The target is a YbjN domain-containing protein from Nitrospira sp.

Target sequence: MSTFSTSTTSLYDTTIQALMVAGYKFRTTDDLSIIQLGFSLGNGTYQMFVKIREDQRQVLLFGYMESKVPADKRSKVADALTRANYGVLIGNFELDMDGGELRYKTSVDVDGGQLTPKMVQNLIALNLGTLNRHTPAILSVVYGDIDPQVAIQRVEG

Starting minibinder: SKEELKKQVEIQLEIIEIFQKILKEFEKKGKDPERVQFLLEFLEHMKEQLEEMLEDNEFYKRLINAFKKFLIKIEEDIIEIENQ

The two are predicted to dock like this:
């Protein structure tokens, strides 16, 4: 007998439902565990990748800054992001020190529980909202030579 | 195959239109107006996504399978509303 548990709803299906309910446009990729979205917000344009790890019961959401951080600015941006990370409640900024990619990560591990569409919508909104809110500070460090501490205080203060 | 997936998309578009017609009749009769409106909007978003898939011809097999499950659930809701 095939056994289907009402508690084992696919993370992928739940994520797709969340995107549909929210009216978000998305695209599938050649990696079937990854969903791609694009967002234009007040302070910038962002790409988001949602990675579904069914076996591990995890959903990872990565919102990316459109531009890479130039190599000579990465240490100061890392300083700014470390300061910002100390104040955020969910998720964190990440900077690839070798390639300059800057992203915000939110994630959830639902092993022993259930993923809901609202949880996915909340993680998307929090991710992009935090990334968009900090974009001016990040750009001021990269292009305006503003001290990292000052730049973050301007956004959070 | 891509041809098989395209046929699945076209089948789902037909089902969506049938469900939308039924739900619009429920709307006229005032049956379960919040759920009917939610289902109409959900189906419209599915339709838009499916139409985009036909244009781009991208990697959509897993998405079509998810939509199949959604349509089964929507059919169950339609039957429940009809029986009100």
């Amino acid at each position: 007998m095939s056994t289907f548990s009402t508690s084992t709803t696919s993370l992928y299906d739940t994520t797709i439902q969340a995107l549909m309910v929210a009216g978000y446009k998305f695209r599938t990729t050649d990696d079937l565990s990854i969903i791609q979205l694009g967002f234009s917000l007040g302070n910038g344009t962002y790409q988001m990748f949602v990675k579904i790890r069914e076996d591990q019961r995890q959903v990872l959401l990565f919102g990316y800054m459109e531009s890479k951080v130039p190599a000579d600015k990465r240490s100061k941006v890392a300083d700014a992001l470390t300061r910002a990370n100390y104040g955020v409640l969910i998720g964190n900024f990440e900077l690839d020190m070798d390639g300059g990619e800057l992203r915000y990560k939110t994630s959830v591990d639902v092993d022993g529980g259930q993923l809901t569409p609202k949880m996915v919508q909340n993680l998307i909104a929090l991710n992009l909202g935090t990334l968009n809110r900090h974009t001016p500070a990040i750009l001021s460090v990269v292009y305006g030579d503003i001290d990292p501490q000052v730049a973050i205080q301007r956004v959070e203060g | 195959s891509k041809e098989e997936l395209k046929k699945q998309v076209e089948i789902q578009l037909e089902i969506i239109e049938i469900f939308q017609k039924i739900l619009k009749e429920f709307e006229k009769k005032g049956k379960d107006p919040e759920r009917v409106q939610f289902l109409l909007e959900f189906l419209e978003h599915m339709k838009e996504q499916l139409e985009e898939m036909l244009e781009d011809n991208e990697f959509y097999k897993r998405l079509i399978n998810a939509f199949k499950k959604f349509l089964i659930k929507i059919e169950e809701d339609i039957i429940e509303i009809e029986n009100q």

All structures and binding outcomes here are computed, not measured.

## Mutant 1: position 45

If the binder's His45 is mutated to Tyr, the predicted verdict is a large impairment. In the starting design, our first template, this helix 2 histidine hydrogen-bonds to the backbone of target Met20 and rests against Met20 and Gly23. The mutant has no reliable docked arrangement, perhaps because tyrosine cannot reproduce that bond.

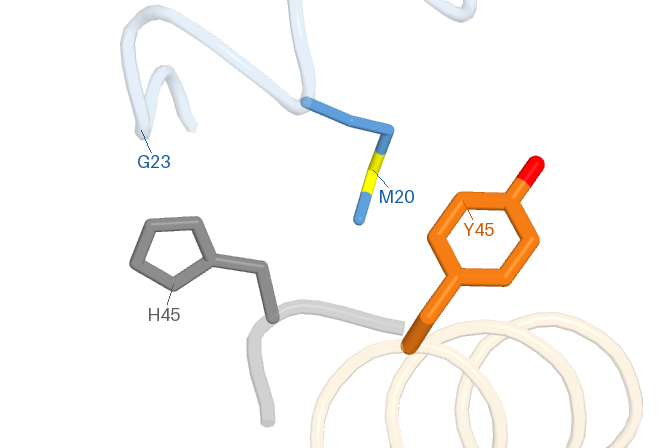
His45 (gray) to Tyr (orange), overlaid on the template's pose beside target Met20 and Gly23 (blue). These views use one predicted model apiece and draw its polar contacts as dashes; the text counts only contacts that most of the models share.

## Mutant 2: position 63

The Leu63 to Phe form is predicted to perform far worse than the template. Leu63, on helix 3, nestles against target Ile16, Phe26 and Thr28. Phenylalanine is also hydrophobic, but its ring may be too bulky here, and no convincing complex emerges.

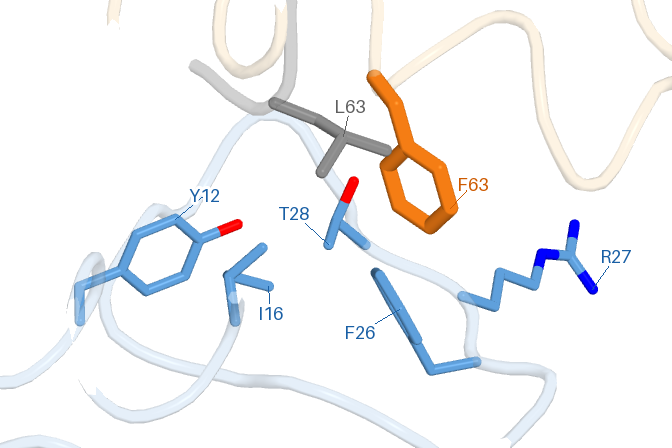
Leu63 to Phe, near target Ile16, Phe26 and Thr28.

## Mutant 3: position 42

Mutating Phe42 to Leu greatly loosens the binder's modelled hold. The helix 2 ring covers target Met20 and Val21. With leucine the binder's placement becomes uncertain, suggesting that this greasy patch needs the broader side chain.

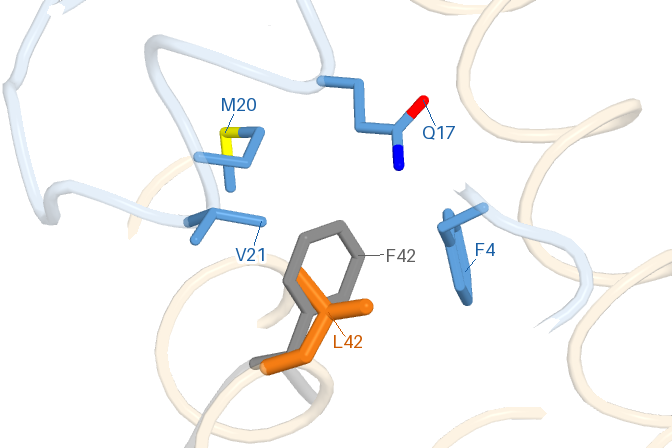
Phe42 to Leu, near target Met20 and Val21.

## Mutant 4: positions 42 and 70

Combining Phe42 to Leu with Phe70 to Leu badly hurts predicted binding. Phe70, on helix 3, normally lies against target Ile16 and Gln17. Docking is again unreliable, but Leu42 does that alone, so we learn little about Leu70.

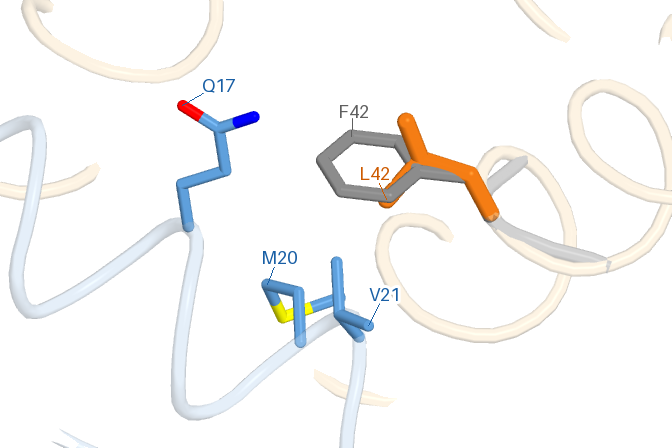
Phe42 to Leu, overlaid on the template's pose near target Gln17, Met20 and Val21.

## Mutant 5: positions 45 and 69

His45 to Val with Lys69 to Pro is a major predicted setback, leaving no trustworthy pose. Valine cannot make histidine's hydrogen bond to target Met20. Proline forfeits the salt bridge to target Asp13 and may kink helix 3. Either could be responsible.

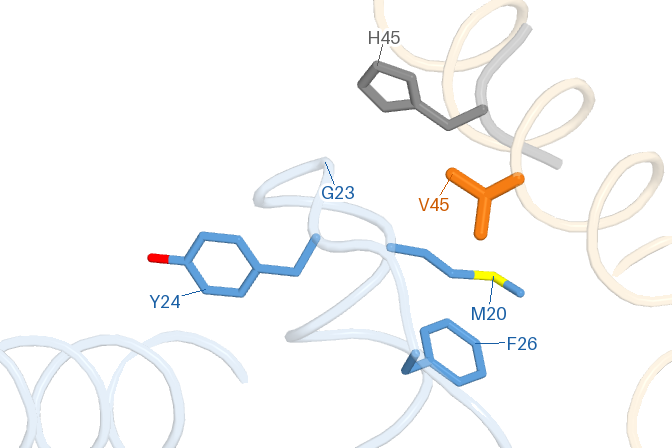
His45 to Val, near target Met20 and Gly23.

## Mutant 6: position 70

Consider Phe70 to Tyr: predicted affinity falls sharply. Just one added hydroxyl leaves the binder without a well-defined position. The spot against target Ile16 and Gln17 may lack room for it, or a polar partner.

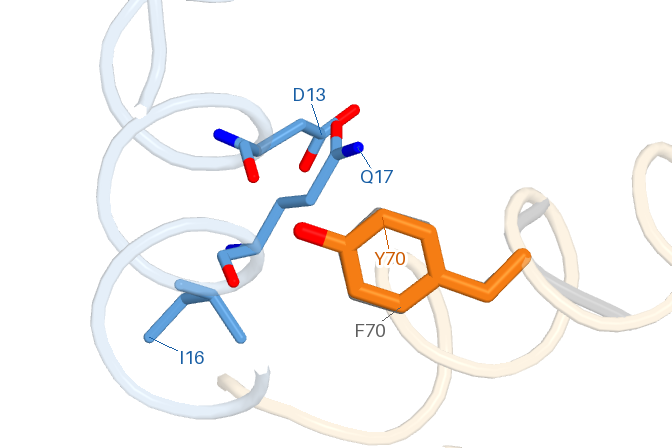
Phe70 to Tyr, overlaid on the template's pose near target Ile16 and Gln17.

## Mutant 7: positions 62 and 70

With Arg62 to Thr and Phe70 to Met, the computed verdict is impairment. Arg62, on helix 3, leans on target Tyr12 and Leu32, hydrogen-bonds to the Leu32 backbone and pairs with Glu54. Threonine lacks its reach and charge, and methionine lacks the ring of Phe70. No dependable complex results, and the blame cannot be divided.

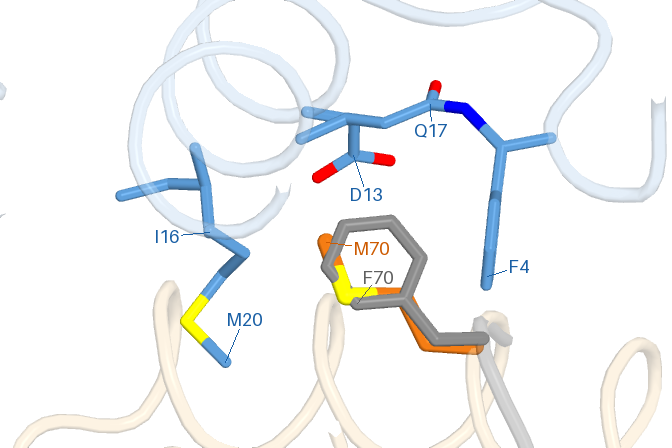
Phe70 to Met, near target Ile16 and Gln17.

## Mutant 8: positions 56 and 62

The mutant carrying Asp56 to Asn and Arg62 to Gln is predicted to perform about on a par with the template. Asn56, on helix 2, gives up the salt bridge to target Arg27, and Gln62 keeps only the contact with target Tyr12. Binder Phe59 also lets go of target residues 28 to 30. New contacts may compensate: binder Glu48 pairs with target Lys25, and binder Tyr60 meets target Thr28.

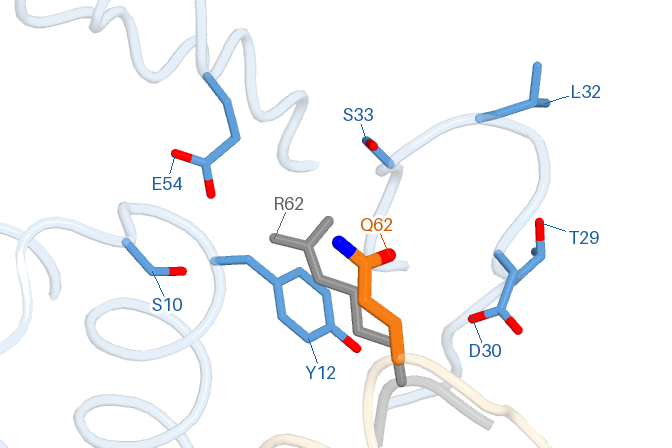
Arg62 to Gln, near target Tyr12, Leu32 and Glu54.

## Mutant 9: positions 18 and 77

Ile18 to Glu with Asp77 to Glu makes the modelled grip much tighter. Position 18, on helix 1, has no lasting target contact before or after. On helix 3, the longer Glu77 reaches target Phe4, which aspartate does not, while binder Phe38 picks up target Met1. Engaging the target's N-terminus may help, though neither mutation is tested alone. This becomes the template.

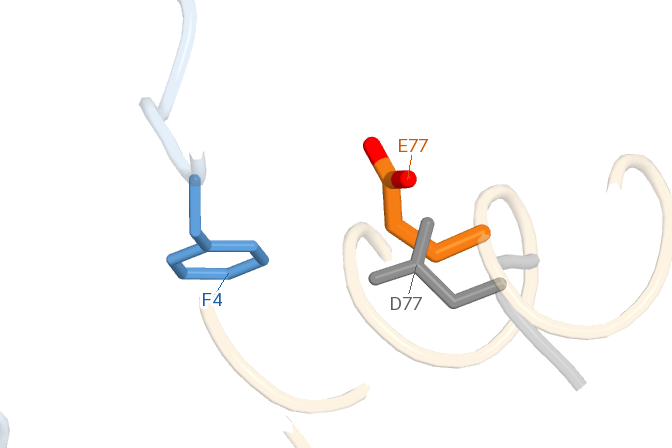
Asp77 to Glu, beside target Phe4.

## Mutant 10: positions 60 and 62

Pairing Tyr60 to Pro with Arg62 to Val strongly hurts predicted binding. Tyr60, in the loop between helices 2 and 3, hydrogen-bonds to the backbone of target Thr28 and touches Thr28 and Thr29. Proline only grazes this area. Val62 retains target Tyr12 but loses Leu32 and Glu54. Either loss could matter.

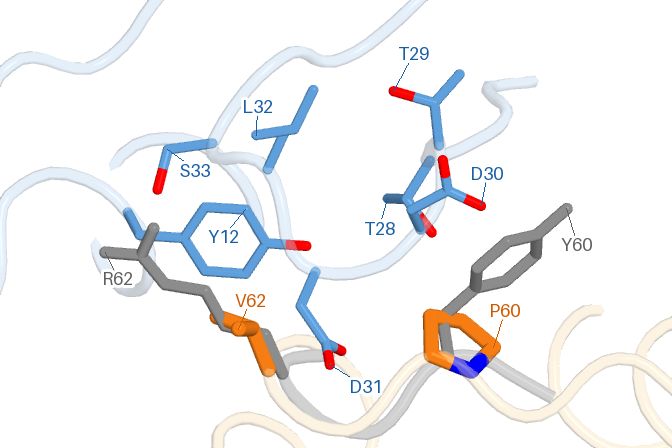
Tyr60 to Pro and Arg62 to Val, near target Tyr12, Thr28 and Leu32.

## Mutant 11: positions 12 and 41

Gln12 to Leu with Glu41 to Asn is a large computed setback. Neither position, on helices 1 and 2 respectively, holds the target before or after. Binder His45 gains target Tyr24, while binder Phe42 and Phe67 lose target Gln17 and Ile16. These indirect shifts don't clearly explain so large a drop.

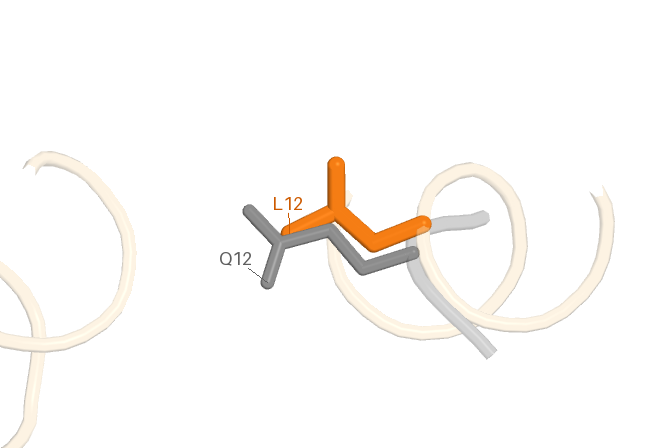
Gln12 to Leu, with no target residue close enough to draw.

## Mutant 12: positions 60 and 69

Consider Tyr60 to His with Lys69 to Met: expected affinity is much lower. His60 still touches and hydrogen-bonds to target Thr28, but loses Thr29. Uncharged Met69 drops the salt bridge to target Asp13, and binder Glu58 ends up near the like-charged target Asp30. Poorer charge matching is a plausible cause.

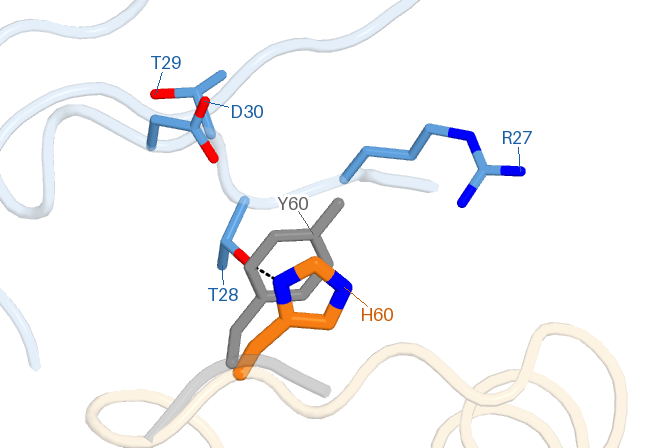
Tyr60 to His, near target Thr28 and Thr29.

## Mutant 13: positions 16 and 38

If Ile16 to Val and Phe38 to Ala are introduced, predicted binding is impaired. Binder position 16, on helix 1, stays off the interface. Phe38, on helix 2, spans target Met1, Ser2, Phe4 and Val21, and alanine holds none of them. Binder Met46 also loses target Met20. The missing ring is the likelier culprit.

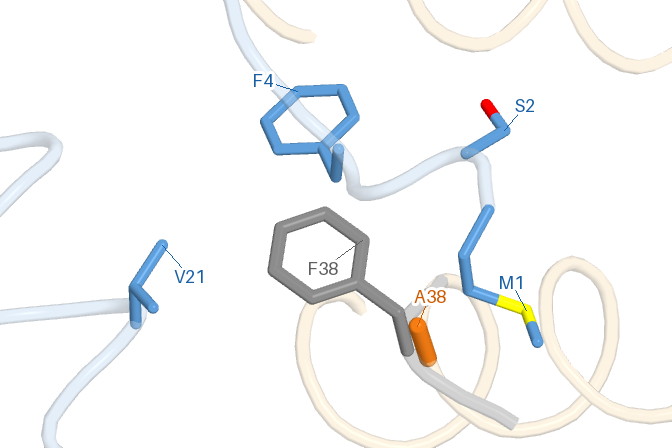
Phe38 to Ala, near target Met1, Ser2, Phe4 and Val21.

## Mutant 14: position 66

The Ala66 to Thr form is predicted to perform better than the template. Alanine, on helix 3, only brushes target Tyr12 and Asp13. Threonine hydrogen-bonds to Asp13 and fits against both Asp13 and Ile16, while binder Gln49 gains target Met20. A hydroxyl plus a methyl seems well suited to this half-polar, half-greasy spot. Thr66 joins the template.

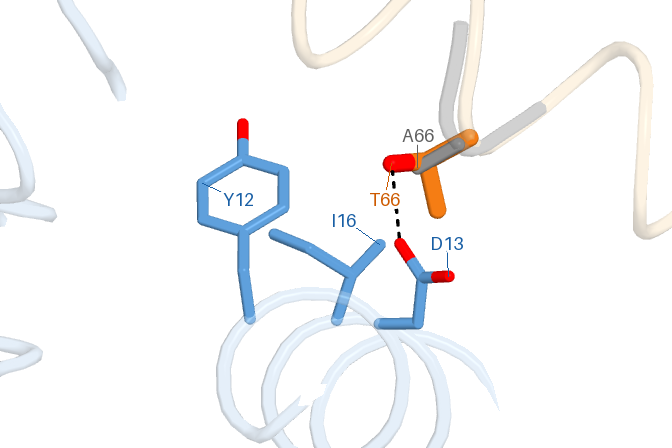
Ala66 to Thr, near target Tyr12, Asp13 and Ile16.

## Mutant 15: positions 60 and 77

Tyr60 to Trp with Glu77 to Lys leaves the modelled hold far looser. Trp60 keeps target Thr28 but not Thr29. Lys77 touches target Phe4 and hydrogen-bonds to the Thr3 backbone, whereas Glu77 has no persistent contact in this template. Binder Phe59 gains contacts too, but binder Phe42, Gln49 and Phe67 lose target Gln17, Met20 and Ile16, respectively. Gains at the rim may not repay losses at the center.

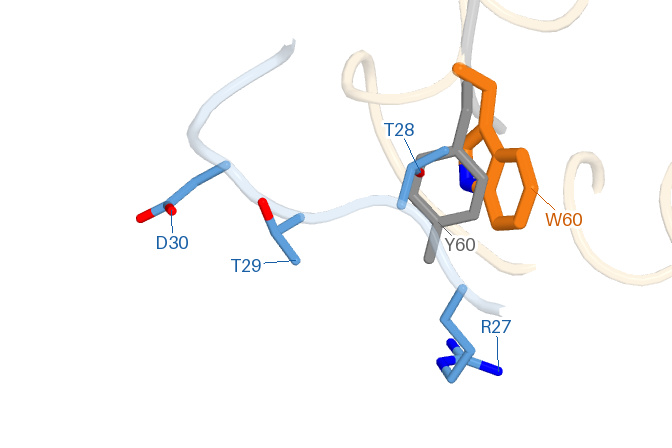
Tyr60 to Trp, near target Thr28 and Thr29.

## Mutant 16: positions 44 and 60

Glu44 to Gln together with Tyr60 to Pro helps predicted binding. Position 44, on helix 2, has no stable target contact either way, and Pro60 keeps target Thr28 while losing Thr29. The contacts don't explain the gain, though proline might stiffen the loop. Its acceptance here casts suspicion on Val62 in mutant 10, although the templates differ. Both mutations carry forward.

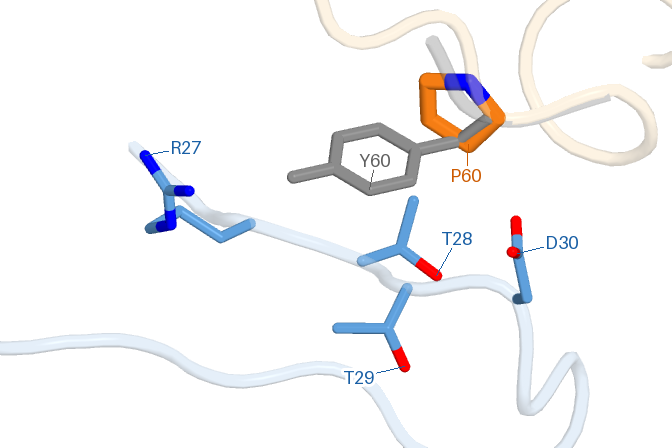
Tyr60 to Pro, near target Thr28 and Thr29.

## Mutant 17: position 58

Glu58 to Gly is a severe predicted setback. This loop glutamate forms a salt bridge with target Arg27. Glycine removes the charge and adds flexibility, either of which could explain why the binder no longer docks reliably.

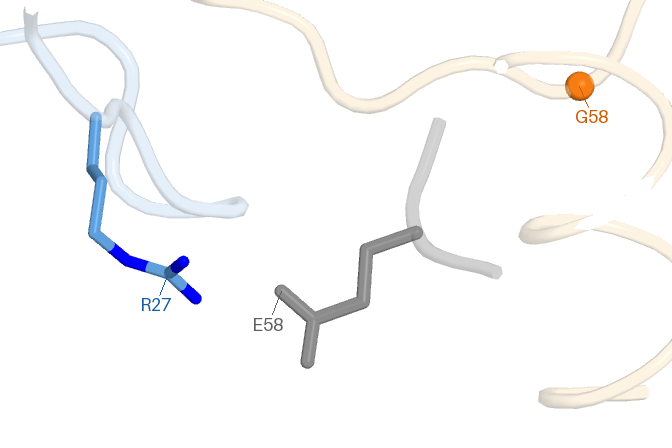
Glu58 to Gly, overlaid on the template's pose beside target Arg27.

## What the target wants

The best design is mutant 16, carrying Ile18 to Glu, Glu44 to Gln, Tyr60 to Pro, Ala66 to Thr and Asp77 to Glu. It is predicted to bind far better than the start, with a confidently modelled interface.

Final sequence: SKEELKKQVEIQLEIIEEFQKILKEFEKKGKDPERVQFLLEFLQHMKEQLEEMLEDNEFPKRLINTFKKFLIKIEEEIIEIENQ

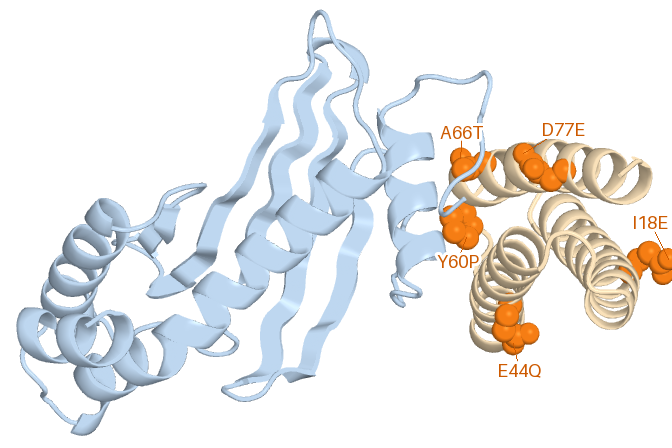
The final complex, with the target pale blue, the binder pale orange and the mutated side chains as orange spheres.

The predictions favor a closely fitted hydrophobic center over target Ile16, Met20, Val21 and Phe26. On the binder, that means phenylalanine at 42 and 70, leucine at 63, and support from Met46 and Phe67. Binder Phe38 extends the cover to target Phe4.

Around this center, they favor histidine at binder position 45 for the Met20 backbone, threonine at 66 and lysine at 69 for target Asp13, and glutamate at 58 for target Arg27. Position 60 accepts proline. The salt bridges from binder Asp56 and Arg62 appear negotiable, although both mutants with a short, branched residue at 62 fare worse.

The computed results argue against shrinking the rings at 38 and 42, enlarging the side chains at 45, 63 and 70, putting glycine at 58, or trading central packing for contacts at the rim.